Interviewer: The target is phosphohistidine phosphatase SixA, with this sequence: MVQLFMIRHGLAGNSLEDEAMDEERPLTKKGKEKMKEIAKGMKKMKMHFDIVLTSPLLRSRETAEIIHAYCGRNEEPMVTELLSPYSSYKSLIRLLNKHKESSSLALIGHEPFLSGFASYCLSNNDNSFLCLKKGGALMLEIDRTIKPGNCLLTWLMEPKQIIQCNA

The starting minibinder is: MSFIEKILEKVFKKAKRESKNSKDKEQVKRFLRFFIHEKVEEKFEKQKDEKKKQELLQEAMKSVNALAEKILKEKQ

Designer: Every structure and binding verdict here comes from computation rather than experiment.

Interviewer: Tell me whether mutating the binder's phenylalanine 34 to serine affects binding.

Designer: It seems to: predicted binding weakens. Phe34, in helix 2, rests against the target's Pro85, Tyr86 and His110. Serine reaches only Tyr86, probably being too small to cover this patch. The starting design remains the incumbent.

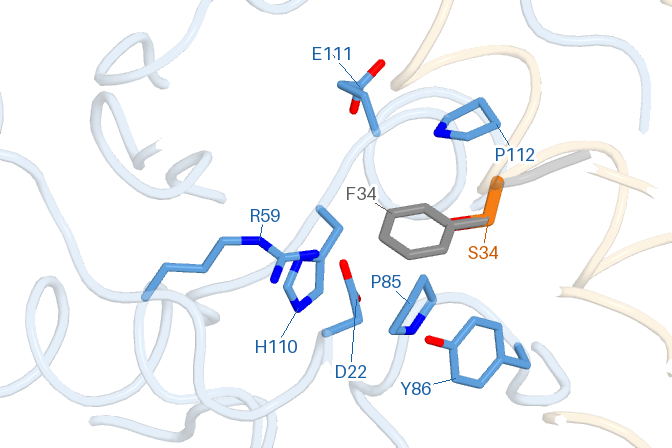
Phenylalanine 34 to serine near the target's Pro85, Tyr86 and His110, with the old side chain gray, the new one orange and target residues blue. These views use one predicted model apiece and draw its polar contacts as dashes; some don't hold up in repeat predictions, and the text doesn't count them.

Interviewer: Could phenylalanine 34 to tyrosine, with glutamate 45 to histidine, boost affinity?

Designer: No, predicted binding stays about level. Tyrosine keeps a ring against the target's Pro85 and Tyr86 and hydrogen-bonds to its Asp22 and Arg59, but the binder's Glu38 loses its salt bridge to Arg59. Loop residue 45 goes from grazing the target to making no lasting contact. Neither mutation is kept.

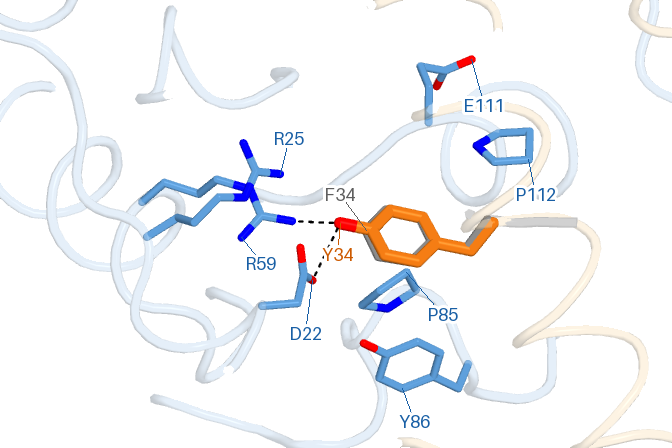
Phenylalanine 34 to tyrosine among the target's Asp22, Arg59, Pro85 and Tyr86.

Interviewer: True or false: lysine 10 to serine, with phenylalanine 34 to aspartate, would favor binding.

Designer: False; predicted binding falls sharply, and the binder can't be placed reliably. Lys10, in helix 1, only brushed the target's Glu17. I suspect the swap of a hydrophobic ring for a small negative charge, but this variant doesn't separate the mutations.

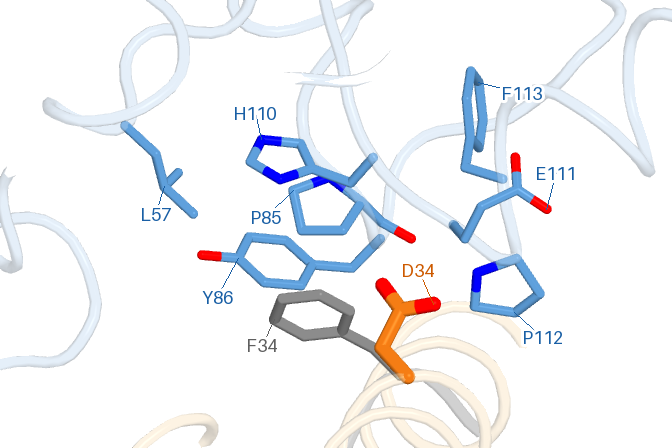
Phenylalanine 34 to aspartate, overlaid on the earlier pose near the target's Pro85, Tyr86 and His110.

Interviewer: Tell me whether phenylalanine 31 to arginine, with glutamate 41 to arginine, affects binding.

Designer: It seems to: modelled binding weakens. Both sit in helix 2, and Arg31 still touches the target's Tyr86. Glu41 formed a salt bridge with the target's Arg8, whereas Arg41 hydrogen-bonds to its Ser15 and sits near its like-charged Arg25. The binder shifts, and its Glu38 loses the target's Arg59. The charge reversal is a plausible cause, though either mutation could contribute.

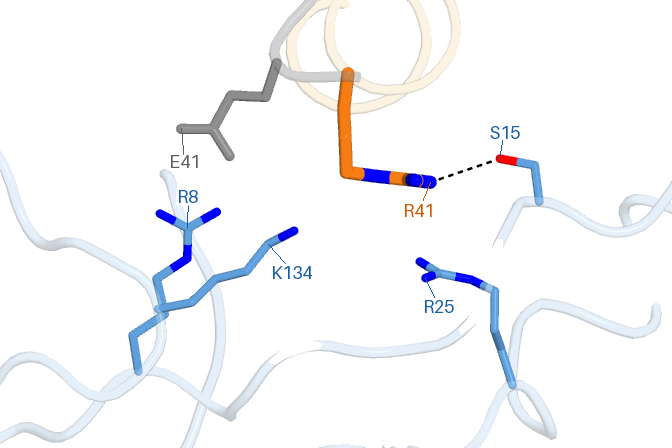
Glutamate 41 to arginine near the target's Arg8, Ser15 and Arg25.

Interviewer: Could glutamine 27 to threonine, with phenylalanine 31 to isoleucine, boost affinity?

Designer: No, the prediction is weaker binding. In helix 2, residue 27 still skims the target's Tyr86 and residue 31 still leans on it. However, the binder's Arg30 loses its hydrogen bonds to the backbone of the target's Tyr86 and Ser87. These shorter, branched side chains may seat the helix less well against that loop.

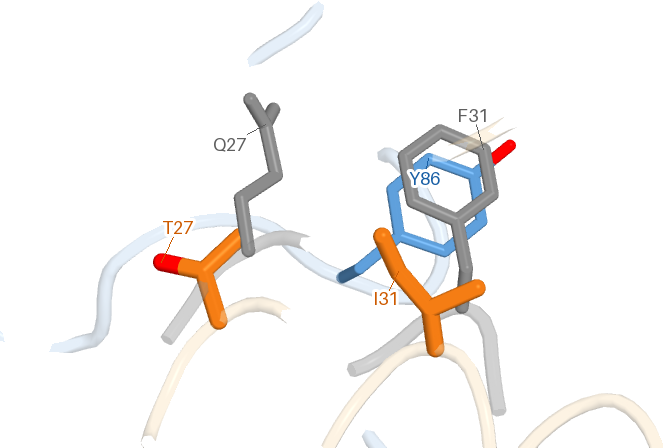
Glutamine 27 to threonine and phenylalanine 31 to isoleucine beside the target's Tyr86.

Interviewer: True or false: phenylalanine 34 to tyrosine alone would favor binding.

Designer: False; predicted binding is essentially unaffected. Tyr34 again hydrogen-bonds to the target's Asp22 and Arg59, and the binder's Glu38 again loses Arg59. The hydroxyl appears to trade one polar interaction for another while the ring preserves most of the packing. The starting design stays the incumbent.

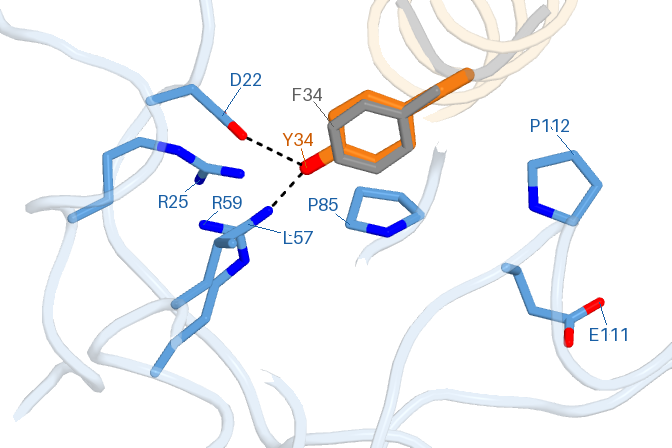
Phenylalanine 34 to tyrosine near the target's Asp22, Arg59 and Pro85.

Interviewer: Tell me whether lysine 14 to arginine affects binding.

Designer: It seems to: predicted binding improves. Lys14, in helix 1, lay against the target's Leu16. Arginine instead lies along its Glu19 and forms a salt bridge with its Asp22, while the binder's Phe35 gains contact with the target's Tyr86. Arginine's longer reach and broad charged tip probably suit this acidic stretch. This variant becomes the incumbent.

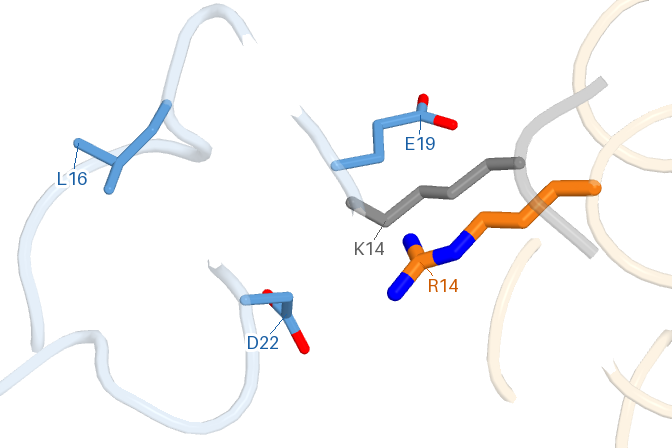
Lysine 14 to arginine with the target's Leu16, Glu19 and Asp22.

Interviewer: Could phenylalanine 34 to histidine boost affinity?

Designer: No, it is expected to reduce binding. Histidine keeps the target's Pro85 and Tyr86 and hydrogen-bonds to its Arg59, but loses its His110. The binder's Phe35 also leaves the target's Tyr86. Tyrosine lost His110 without penalty, so the likelier problem is histidine's smaller, more polar ring.

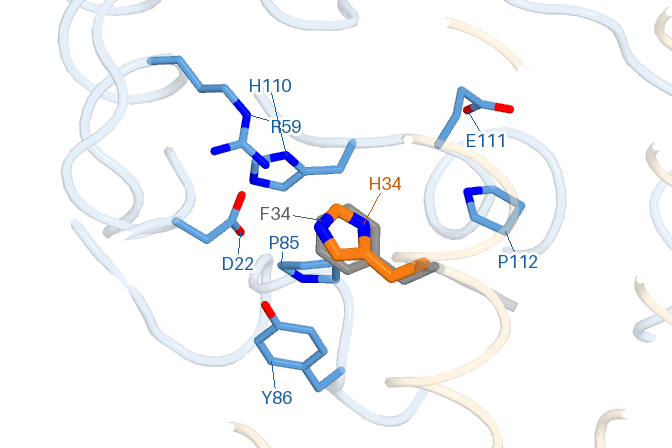
Phenylalanine 34 to histidine near the target's Arg59, Pro85, Tyr86 and His110.

Interviewer: True or false: arginine 17 to lysine would favor binding over the incumbent.

Designer: False; modelled binding hardly changes. Arg17, in helix 1, forms a salt bridge with the target's Glu19, while lysine finds no consistent partner. That bridge seems dispensable, perhaps because exposed charges are already well solvated by water. Arginine stays.

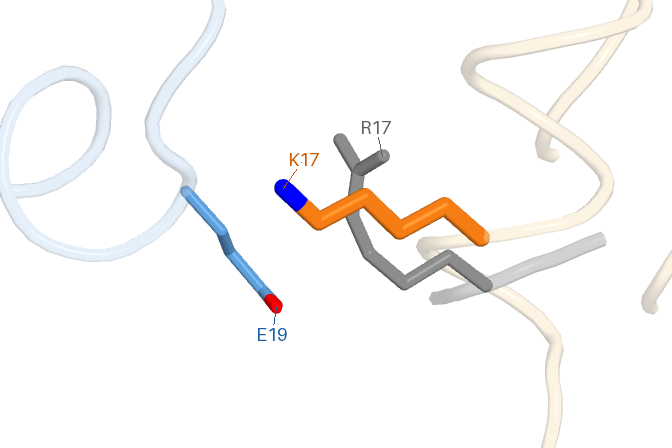
Arginine 17 to lysine beside the target's Glu19.

Interviewer: Tell me whether arginine 14 to glutamate affects binding.

Designer: It seems to: predicted binding weakens greatly. The contacts with the target's Glu19 and Asp22 give way to a salt bridge with its Lys134, in a different pose. The acidic stretch probably repels glutamate, which fits lysine and arginine both faring better here.

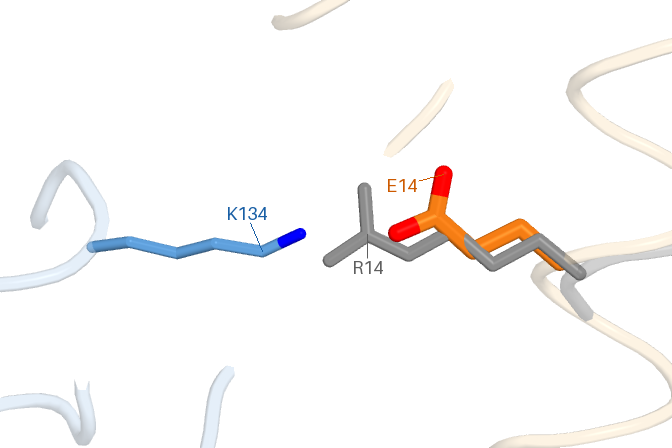
Arginine 14 to glutamate near the target's Lys134, with the old binder overlaid on the new pose.

Interviewer: Could histidine 37 to tyrosine boost affinity?

Designer: No, computed binding stays about level. Either ring, projecting from helix 2, rests on the target's Glu111 and Pro112, so the extra bulk apparently adds little. The binder's Arg14 and Arg17 also lose contacts with the target's Glu19, at no evident cost. His37 stays.

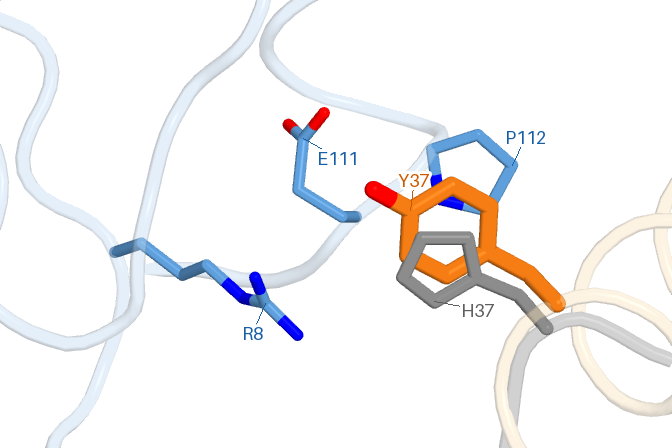
Histidine 37 to tyrosine near the target's Glu111 and Pro112.

Interviewer: True or false: arginine 30 to isoleucine, with glutamate 41 to methionine, would favor binding.

Designer: False; it is predicted to disfavor binding strongly. Arg30 lay against the target's Tyr86 and Ser87 and hydrogen-bonded to the Ser87 backbone, whereas isoleucine keeps only Tyr86. Met41 forfeits the salt bridge to the target's Arg8, and the binder's Arg14 loses the target's Asp22. Hydrophobic side chains can't replace those polar links, though I can't apportion the loss between the mutations.

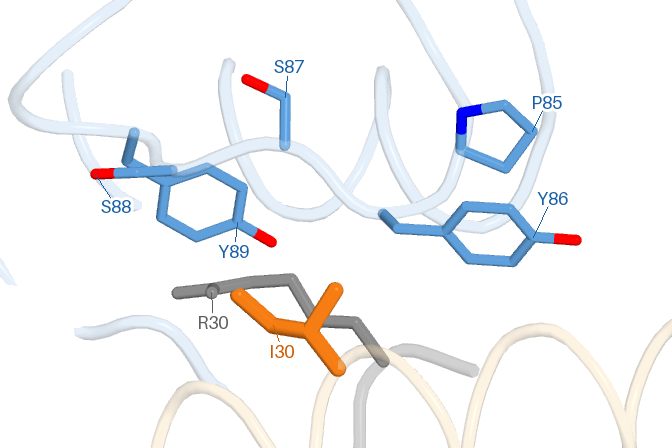
Arginine 30 to isoleucine beside the target's Tyr86, Ser87 and Ser88.

Interviewer: Tell me whether phenylalanine 34 to isoleucine, with glutamate 45 to tyrosine, affects binding.

Designer: It seems to: predicted binding drops steeply, and no dependable arrangement emerges. Isoleucine is hydrophobic but may lack the flat face needed against the target's Pro85 and Tyr86. A bulky tyrosine in the binder's loop could also interfere, so the cause is uncertain.

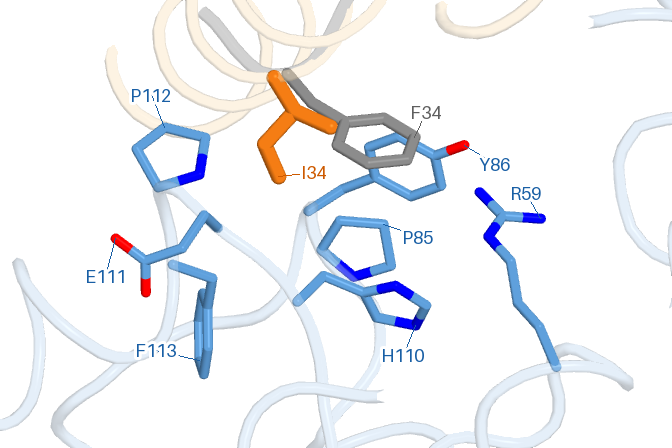
Phenylalanine 34 to isoleucine, overlaid on the earlier pose near the target's Pro85, Tyr86 and His110.

Interviewer: Could lysine 39 to arginine boost affinity?

Designer: No, predicted binding is much the same. Both residues reach from helix 2 to form a salt bridge with the target's Glu19, and arginine also touches its Leu16. Lysine apparently supplies the charge well enough, so the incumbent stands.

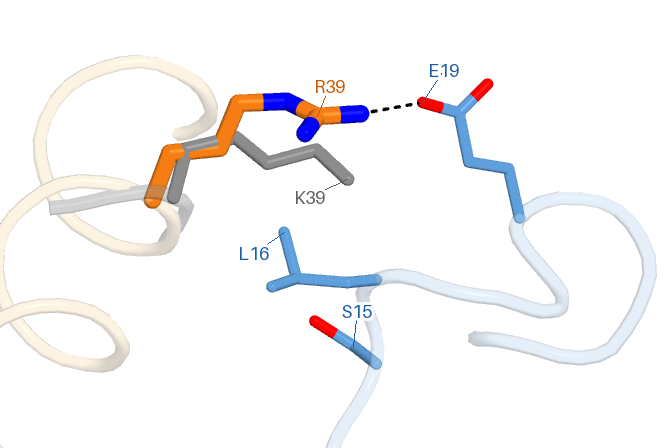
Lysine 39 to arginine near the target's Leu16 and Glu19.

Interviewer: True or false: glutamate 18 to lysine, with serine 19 to alanine, would favor binding.

Designer: True, by prediction. Glu18, in helix 1, only grazed the target's Tyr86. Lysine lies against its Glu19 and Tyr86 and forms a salt bridge with its Glu23, though the binder's Arg17 loses its bridge to Glu19. Residue 19 of the binder makes no lasting contact in either form. A positive charge facing the acidic stretch is a plausible explanation, but alanine might help by stabilizing the helix. Both mutations carry forward.

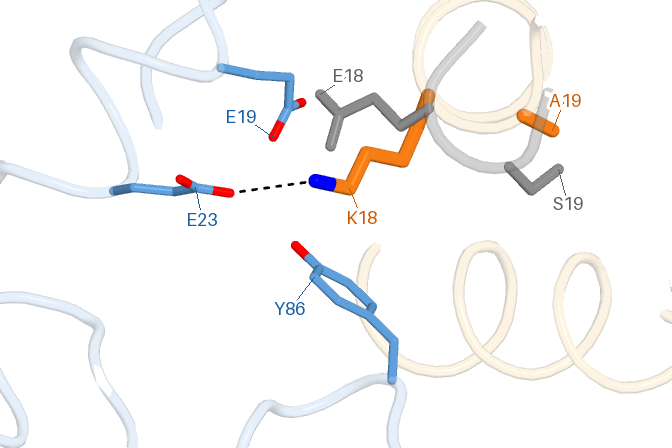
Glutamate 18 to lysine and serine 19 to alanine near the target's Glu19, Glu23 and Tyr86.

Interviewer: Which design comes out best overall?

Designer: That one, combining lysine 14 to arginine, glutamate 18 to lysine and serine 19 to alanine. Its interface is confidently modelled, and its predicted binding is far better than the starting design's.

Its sequence is: MSFIEKILEKVFKRAKRKAKNSKDKEQVKRFLRFFIHEKVEEKFEKQKDEKKKQELLQEAMKSVNALAEKILKEKQ

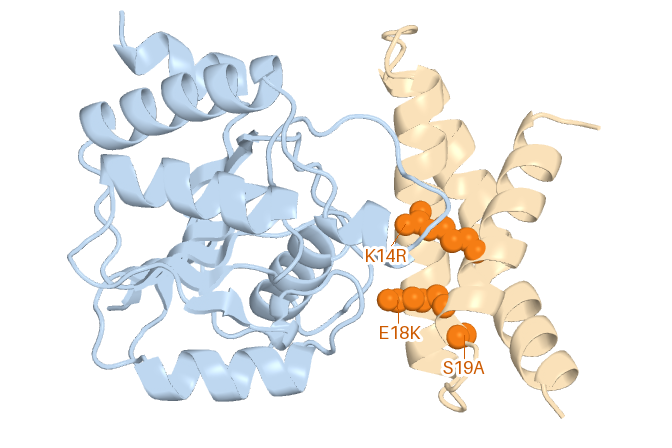
The final complex, with the target pale blue, the binder pale orange and side chains that differ from the start as orange spheres.

Interviewer: What does this target want from a binder?

Designer: The predictions favor positive charge on helix 1, with Arg14 and Lys18 facing the target's Glu19, Asp22 and Glu23. On helix 2, they favor phenylalanine or tyrosine at 34 against the target's Pro85 and Tyr86, with Phe31 and Phe35 also meeting Tyr86.

The favored design keeps polar links around those rings: Arg30 to the backbone of the target's Tyr86 and Ser87, Glu38 to its Arg25 and Arg59, Glu41 to its Arg8, and Glu42 to its Ser15. Positions 17 and 39 accept lysine or arginine, and 37 accepts histidine or tyrosine.

The predictions argue against a negative charge at 14 and a small side chain or histidine at 34. They also discourage replacing Arg30, Phe31 or Glu41, although that evidence comes only from paired mutations.